Side-chain replacements in a nanobody against a SecDF P1 head subdomain

A methionine in a loop just past the end of a strand was the most distinctive residue of this site, a greasy side chain two places along from a glutamate. The target was a SecDF P1 head subdomain-containing protein from Pontibacter, possibly just one domain of it, and the binder was a 125-residue nanobody. All structures and binding effects here were predicted by a model, and none is an experimental finding.

Target sequence: MKSVLTIVLFLLSYSETIAQEKLQTGQYLFSETGTAIVRLKGTDEVFSVNPEPVLTIQDFEEAIVGYAQAPKGRSRVLLIKLSPEGQRKFREFTLQNIGKMSGTVISGELYTAIEIMTMVDIQYLEIRMPGTKRSTKQLVNDLNAEIARNNK

Starting nanobody: QVQLQESGGGTVQPGGSLKLSCSAAPEILNDSTILGWFRQAPGQEREFVAGILWSDGRTYYADSVKGRFTISRDNAMNAVYLQMNSVKAEDTAVYYCAASSRGYFTTRASYWDYWGQGTQVTVSS

Here is the predicted structure of the unmutated complex.
């Protein structure tokens, strides 16, 4: 019995190492049965996500630097413009998953963790992160390069 | 101008009770609005305490306050309340009313758009 448990724990650890290859950039549904494990950037919080994305890089048209109100004044945000199809997918996804958690992964890192409260019909995903204008701008540039490589 | 205004802070003994109030400007209230409370102890970041969806009254609580604090709303008065029971020393903080109208919930303060000015709660014997 202990030998079987040890083998299973080793295999789960080995599988987790393989499954920890970067998730593709996209939008993901959180699930207790999800096999991908990601940490919310800037925190110790870890989430299980469904590794099949709801939105992919093909649904992103461009990234830009934006600004939003925050407790300490205005802060920089990453805005990701959804294609018309991406917007329809996101609207339907949020309508069908009220009460569930979702988040945006960029280059294997989880940037948001939100609970869907109502249907959300938006053209832009907002990624609110602390940092200098330079760090947000670099992420925007990197994401746009990824979009260009994948969307022709 | 003033979108949210708190009241009801003060000093309370451990194990005691206190009720905080927040009035909200009607223009920020809609079916996608969540109202809530954050708190900030000295040297700490703002921490989520409780939230309530304006439209249907669904509530959210931080684990540290579940069973002790109750959030409620009064739609006629455009108000939200935080009933604090069985208070502990670690509940000492400035309490902020906050609101977001984005259609989703998060405990991260940076995603909340409207903030009150804060009211001090001090738990001391």

Numbering runs sequentially along each chain, with no antibody scheme. At the start, the binder's CDR3 paired its backbone with target E115, M117 (that methionine) and T118, and also reached target E126 and R128. CDR1 and CDR2 lay against target M117, while the framework met target P71 and K72. Each round changed the binder and was compared with the baseline, the best design up to then.

1. Swapping in R102K gave a stronger predicted binder, which became the baseline. In CDR3, both arginine and lysine formed a salt bridge with target E126 while sitting near the like charge of target R128. The contacts therefore did not explain the gain, though the smaller lysine head may have fitted more easily beside that arginine.

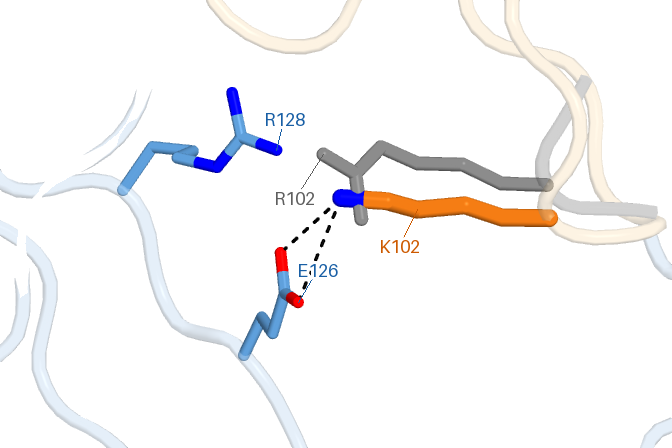
R102K with target E126 and R128, showing the old side chain in gray, the new one in orange and target residues in blue. The close-ups each come from a single predicted structure, whose polar contacts are dashed; the description keeps to bonds found in a majority of the models.

2. L53N was assessed and was predicted to outperform the baseline, so it was kept. This CDR2 position rested against target M117 as either leucine or asparagine. Elsewhere, binder R58 gained a salt bridge with target E115 and binder S32 lost a hydrogen bond to target T118. The benefit may have come indirectly, through that new charge pair.

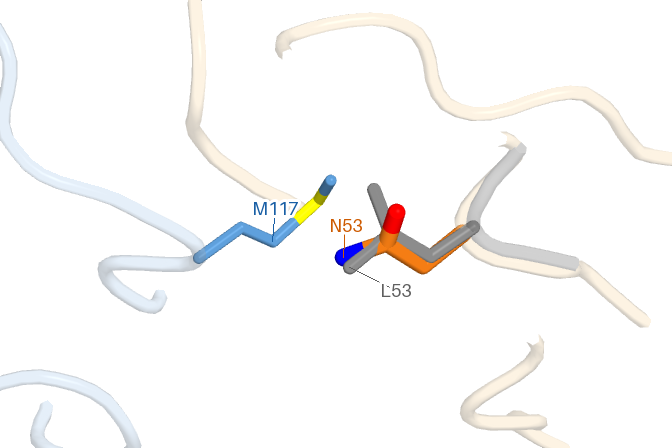
L53N beside target M117.

3. The binder was changed by K102Q/Y111Q, and predicted binding declined sharply, so the pair was dropped. K102 had bridged to target E126. Binder Y111, also in CDR3, had lain against target R128 and hydrogen-bonded to its backbone. The variant could not be placed reliably. Losing the charge, the ring or both could have been responsible.

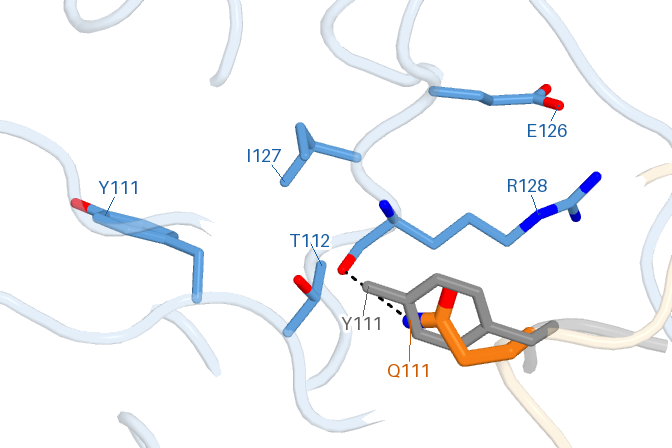
Binder Y111Q with target Y111, T112, E126, I127 and R128.

4. With K102R/R108L swapped in, the binder came out weaker in the prediction, and the baseline stood. Arginine at 102 kept the bridge to target E126, but leucine at 108 in CDR3 gave up a salt bridge with target E45 and found no lasting partner. Round 1 had already favored lysine at 102, so the cost of R108L itself was unclear.

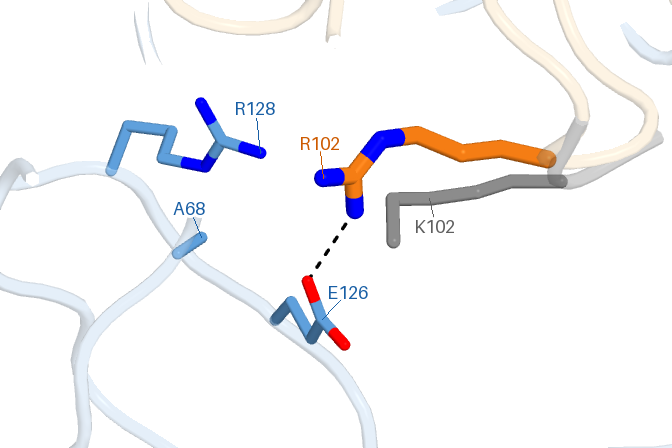
K102R with target A68, E126 and R128.

5. S32T/S110K was evaluated and fell far short of the baseline in modelled binding, so neither was kept. S32 in CDR1 had only grazed target M117 and T118, while S110 in CDR3 had made a backbone hydrogen bond to target R128. No trustworthy complex emerged. A lysine near that arginine might have been repelled, but the threonine could not be ruled out.

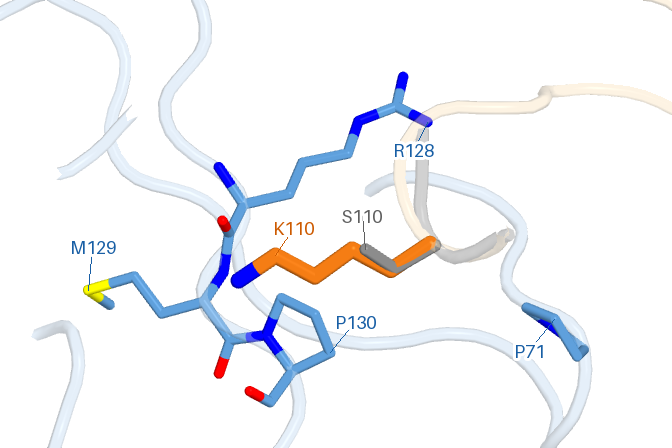
S110K, laid onto the earlier design's pose, with target P71, R128, M129 and P130.

6. The next change was F105L, and the result was a steep decline in predicted binding, so phenylalanine stayed. Leucine preserved this CDR3 position's backbone pairing with target E115 and its contact with E115 and M117. However, binder R58 and Y60 lost their salt bridge and hydrogen bond to target E115. New contacts from binder R58 to target I98 and binder T106 to the target A113 backbone did not compensate. The ring may have been holding the surrounding side chains in place.

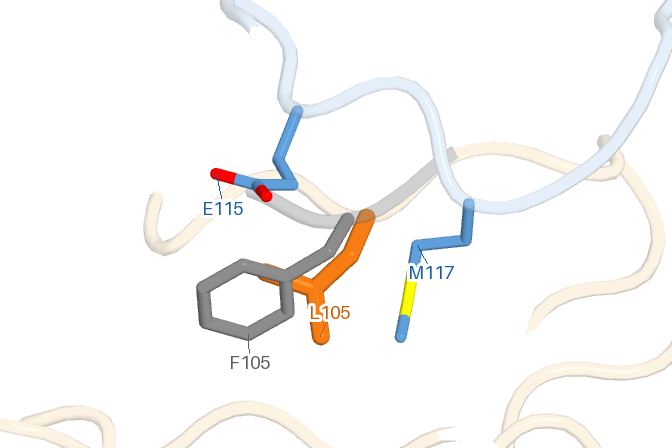
F105L with target E115 and M117.

7. Putting in I34A/A109S made for a stronger predicted binder and a new baseline. Alanine at 34 in CDR1 still touched target M117. Position 109 in CDR3 lost its faint contact with target P71, and binder F105 stopped leaning on target E115. Those losses did not account for a gain. A smaller residue at 34 may have left the methionine more room, but neither replacement was tried alone.

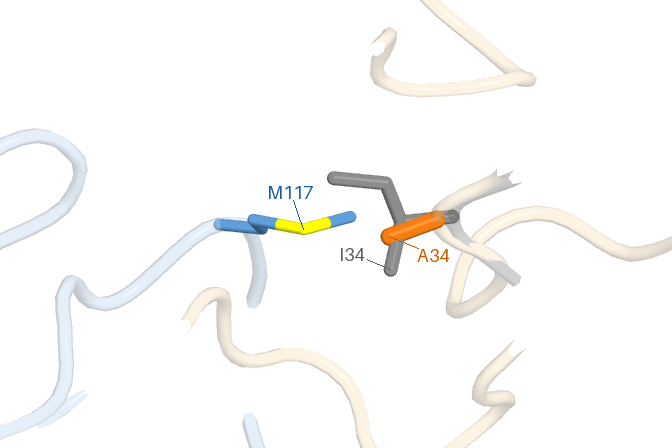
I34A beside target M117.

8. S32G was assessed and was predicted to underperform the baseline badly, so it was discarded. The serine had only brushed target M117 and T118, yet with glycine the model found no dependable binding arrangement. Such light contact did not explain the loss. Glycine may have made CDR1 too flexible, or removed a hydroxyl that supported the loop.

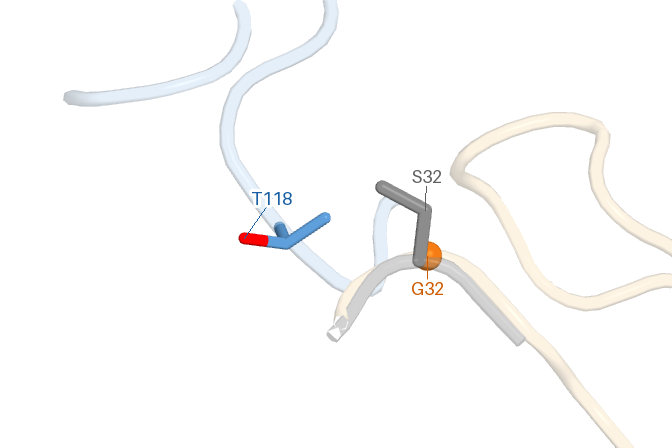
S32G, laid onto the earlier design's pose, near target T118.

9. Two reversions were made, A34I/K102R, and computed binding declined, leaving the baseline unchanged. Isoleucine still met target M117 and arginine still bridged to target E126. Binder F105 regained contact with target E115, while framework R46 lost touch with target P71. The result agreed with rounds 1 and 7 but could not separate the two positions.

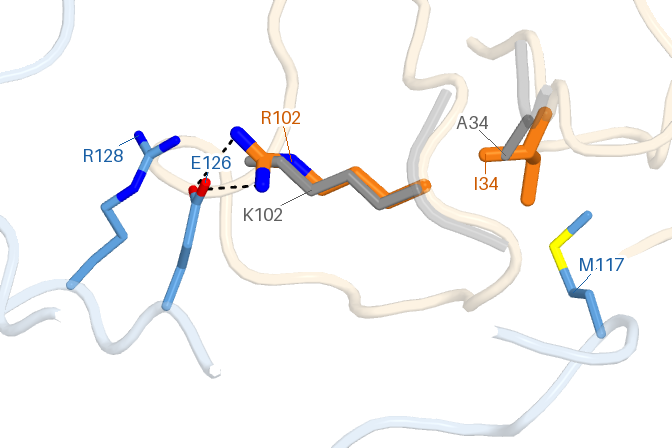
K102R and A34I with target M117, E126 and R128.

10. Swapping in Y60F/Y111I left a far weaker predicted binder, which was set aside. Y60 in CDR2 had touched and hydrogen-bonded to target E115, and binder Y111 had done likewise with target R128, bonding to its backbone. The model could not settle on a complex. Neither new side chain could form hydrogen bonds, so two polar anchors were probably lost together.

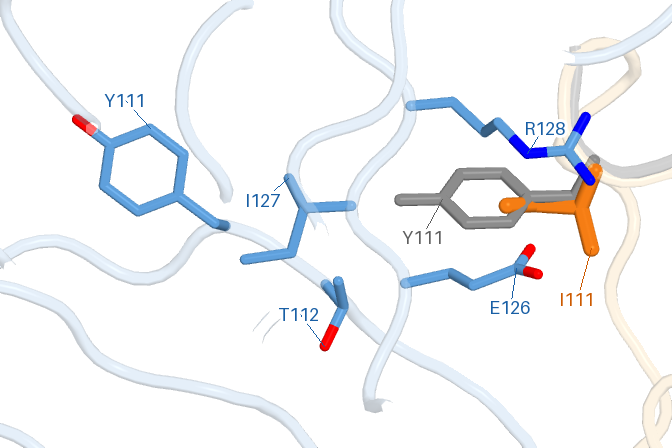
Binder Y111I, laid onto the earlier design's pose, with target Y111, T112, E126, I127 and R128.

11. Y60L/F105E was tested and did far worse than the baseline in the prediction, so both were dropped. Y60 had hydrogen-bonded to target E115, and F105 had paired with that residue's backbone while covering target M117. The variant's placement was unreliable. Plausibly, taking a hydrogen-bond donor away from the target glutamate and putting another acid beside it were both unfavorable.

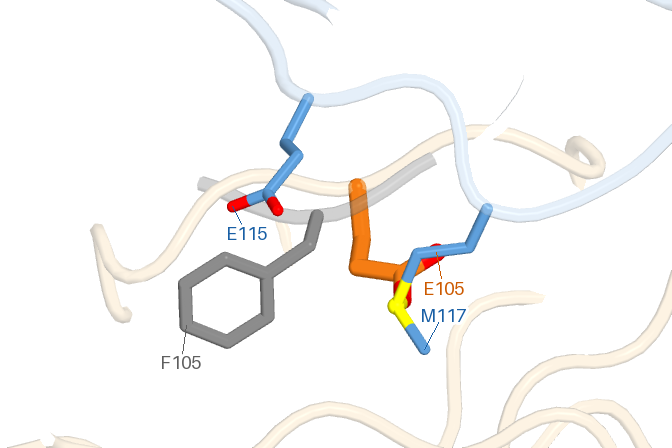
F105E with target E115 and M117.

12. The binder received Y60R/T107S, and predicted binding improved, so both were carried forward. Arginine traded the tyrosine's hydrogen bond and packing for a salt bridge with target E115, joining binder R58 there. Position 107 in CDR3 had no consistent target contact before or after. The extra positive charge was the likelier cause, though it was not isolated.

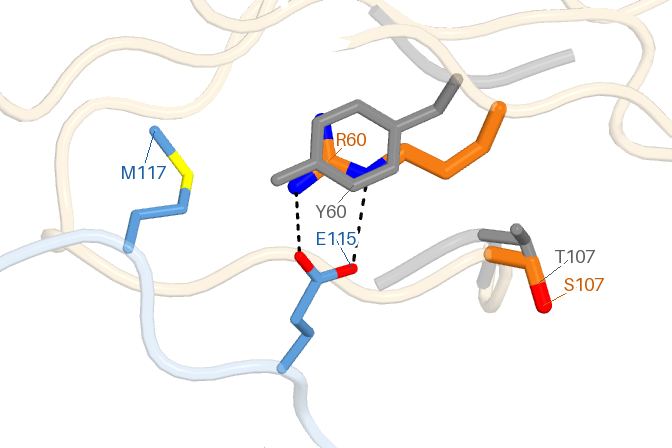
Y60R and T107S with target E115 and M117.

13. With R58K/S110L swapped in, the binder ended up stronger in the model and became the baseline. Lysine in CDR2 preserved the salt bridge with target E115. Leucine kept the backbone hydrogen bond from 110 to target R128 and added contact with target M129 and P130. Those nonpolar loop residues offered a surface that serine was probably too small and polar to use.

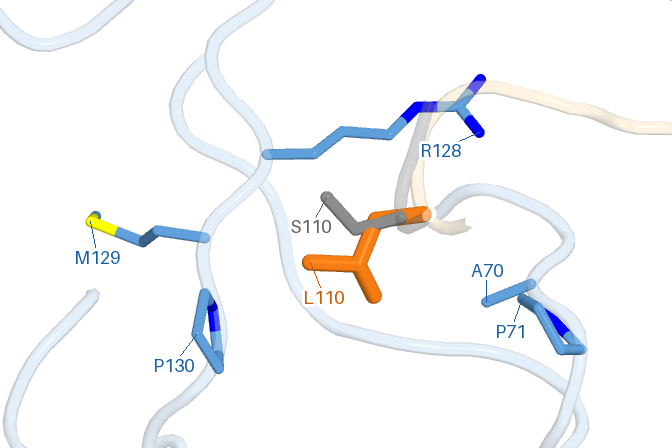
S110L with target A70, P71, R128, M129 and P130.

14. S32I/G103W was assessed and fell well below the baseline in predicted binding, so it was not kept. In CDR3, tryptophan retained glycine's backbone bonds to target M117 and T118 and reached target F90, T94, I114, I116, V120 and I122. But I32 lost the serine's light touch on the target, and binder A34, R46 and K102 lost their contacts with target M117, P71 and E126, respectively. The bulky ring may have displaced the binder, although position 32 had also proved sensitive in round 8.

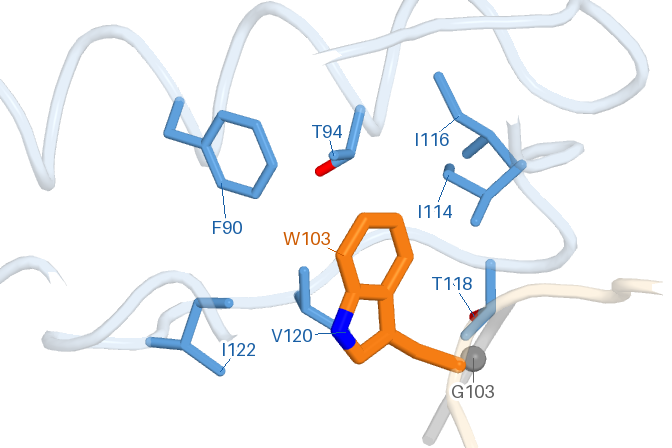
G103W with target F90, T94, I114, I116, T118, V120 and I122.

15. A single reversion was made, L110S, and the outcome was a large decline in predicted binding, so leucine stayed. Serine kept the backbone bond to target R128 and added a hydrogen bond to that residue's backbone, but lost contact with target M129 and P130. This isolated position 110 and suggested that the nonpolar contact was worth more than the added bond. The contribution of R58K remained unknown.

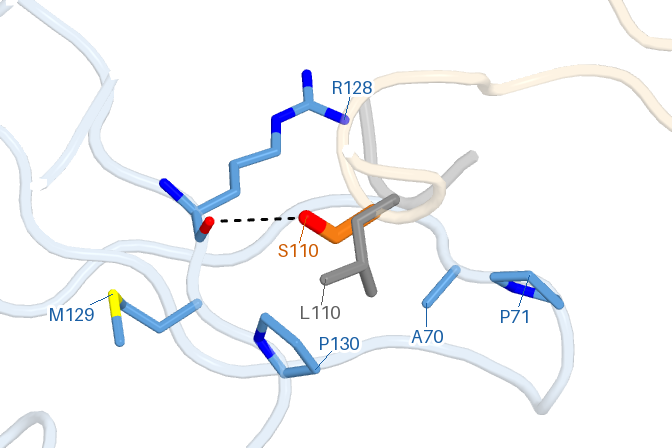
L110S with target A70, P71, R128, M129 and P130.

The best design overall came from round 13 and carried I34A/L53N/R58K/Y60R/R102K/T107S/A109S/S110L. It was predicted to bind far better than the starting nanobody, with a confidently modelled interface.

Final nanobody: QVQLQESGGGTVQPGGSLKLSCSAAPEILNDSTALGWFRQAPGQEREFVAGINWSDGKTRYADSVKGRFTISRDNAMNAVYLQMNSVKAEDTAVYYCAASSKGYFTSRSLYWDYWGQGTQVTVSS

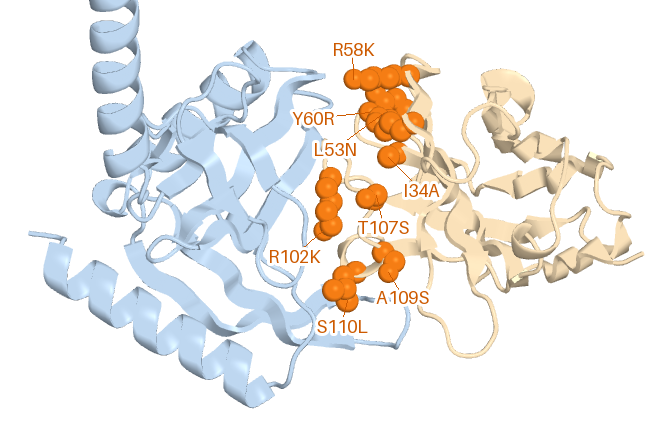
The whole final complex, with the target in pale blue, the binder in pale orange and side chains that differ from the start as orange spheres.

For this target, the predictions favored a CDR3 that paired its backbone with target E115, M117 and T118 through binder G103 and F105, with the ring kept at 105 and binder Y104 against target I114. Around target M117, they favored asparagine at binder 53 and, less certainly, alanine at 34. The target's acids suited positive partners: binder K58 and R60 for E115, and lysine over arginine at 102 for E126. Target R128 was held by binder Y111 and D113, with leucine at binder 110 covering target M129 and P130. Framework R46 and W115 rested on target P71.

The clearest things to avoid, each predicted to be very costly alone, were glycine at binder 32, leucine at 105 and serine in place of leucine at 110. Tryptophan at 103, an acid at 105, lysine at 110, nonpolar residues at 60 and loss of the tyrosine at 111 also looked unfavorable, but each was seen only alongside another replacement.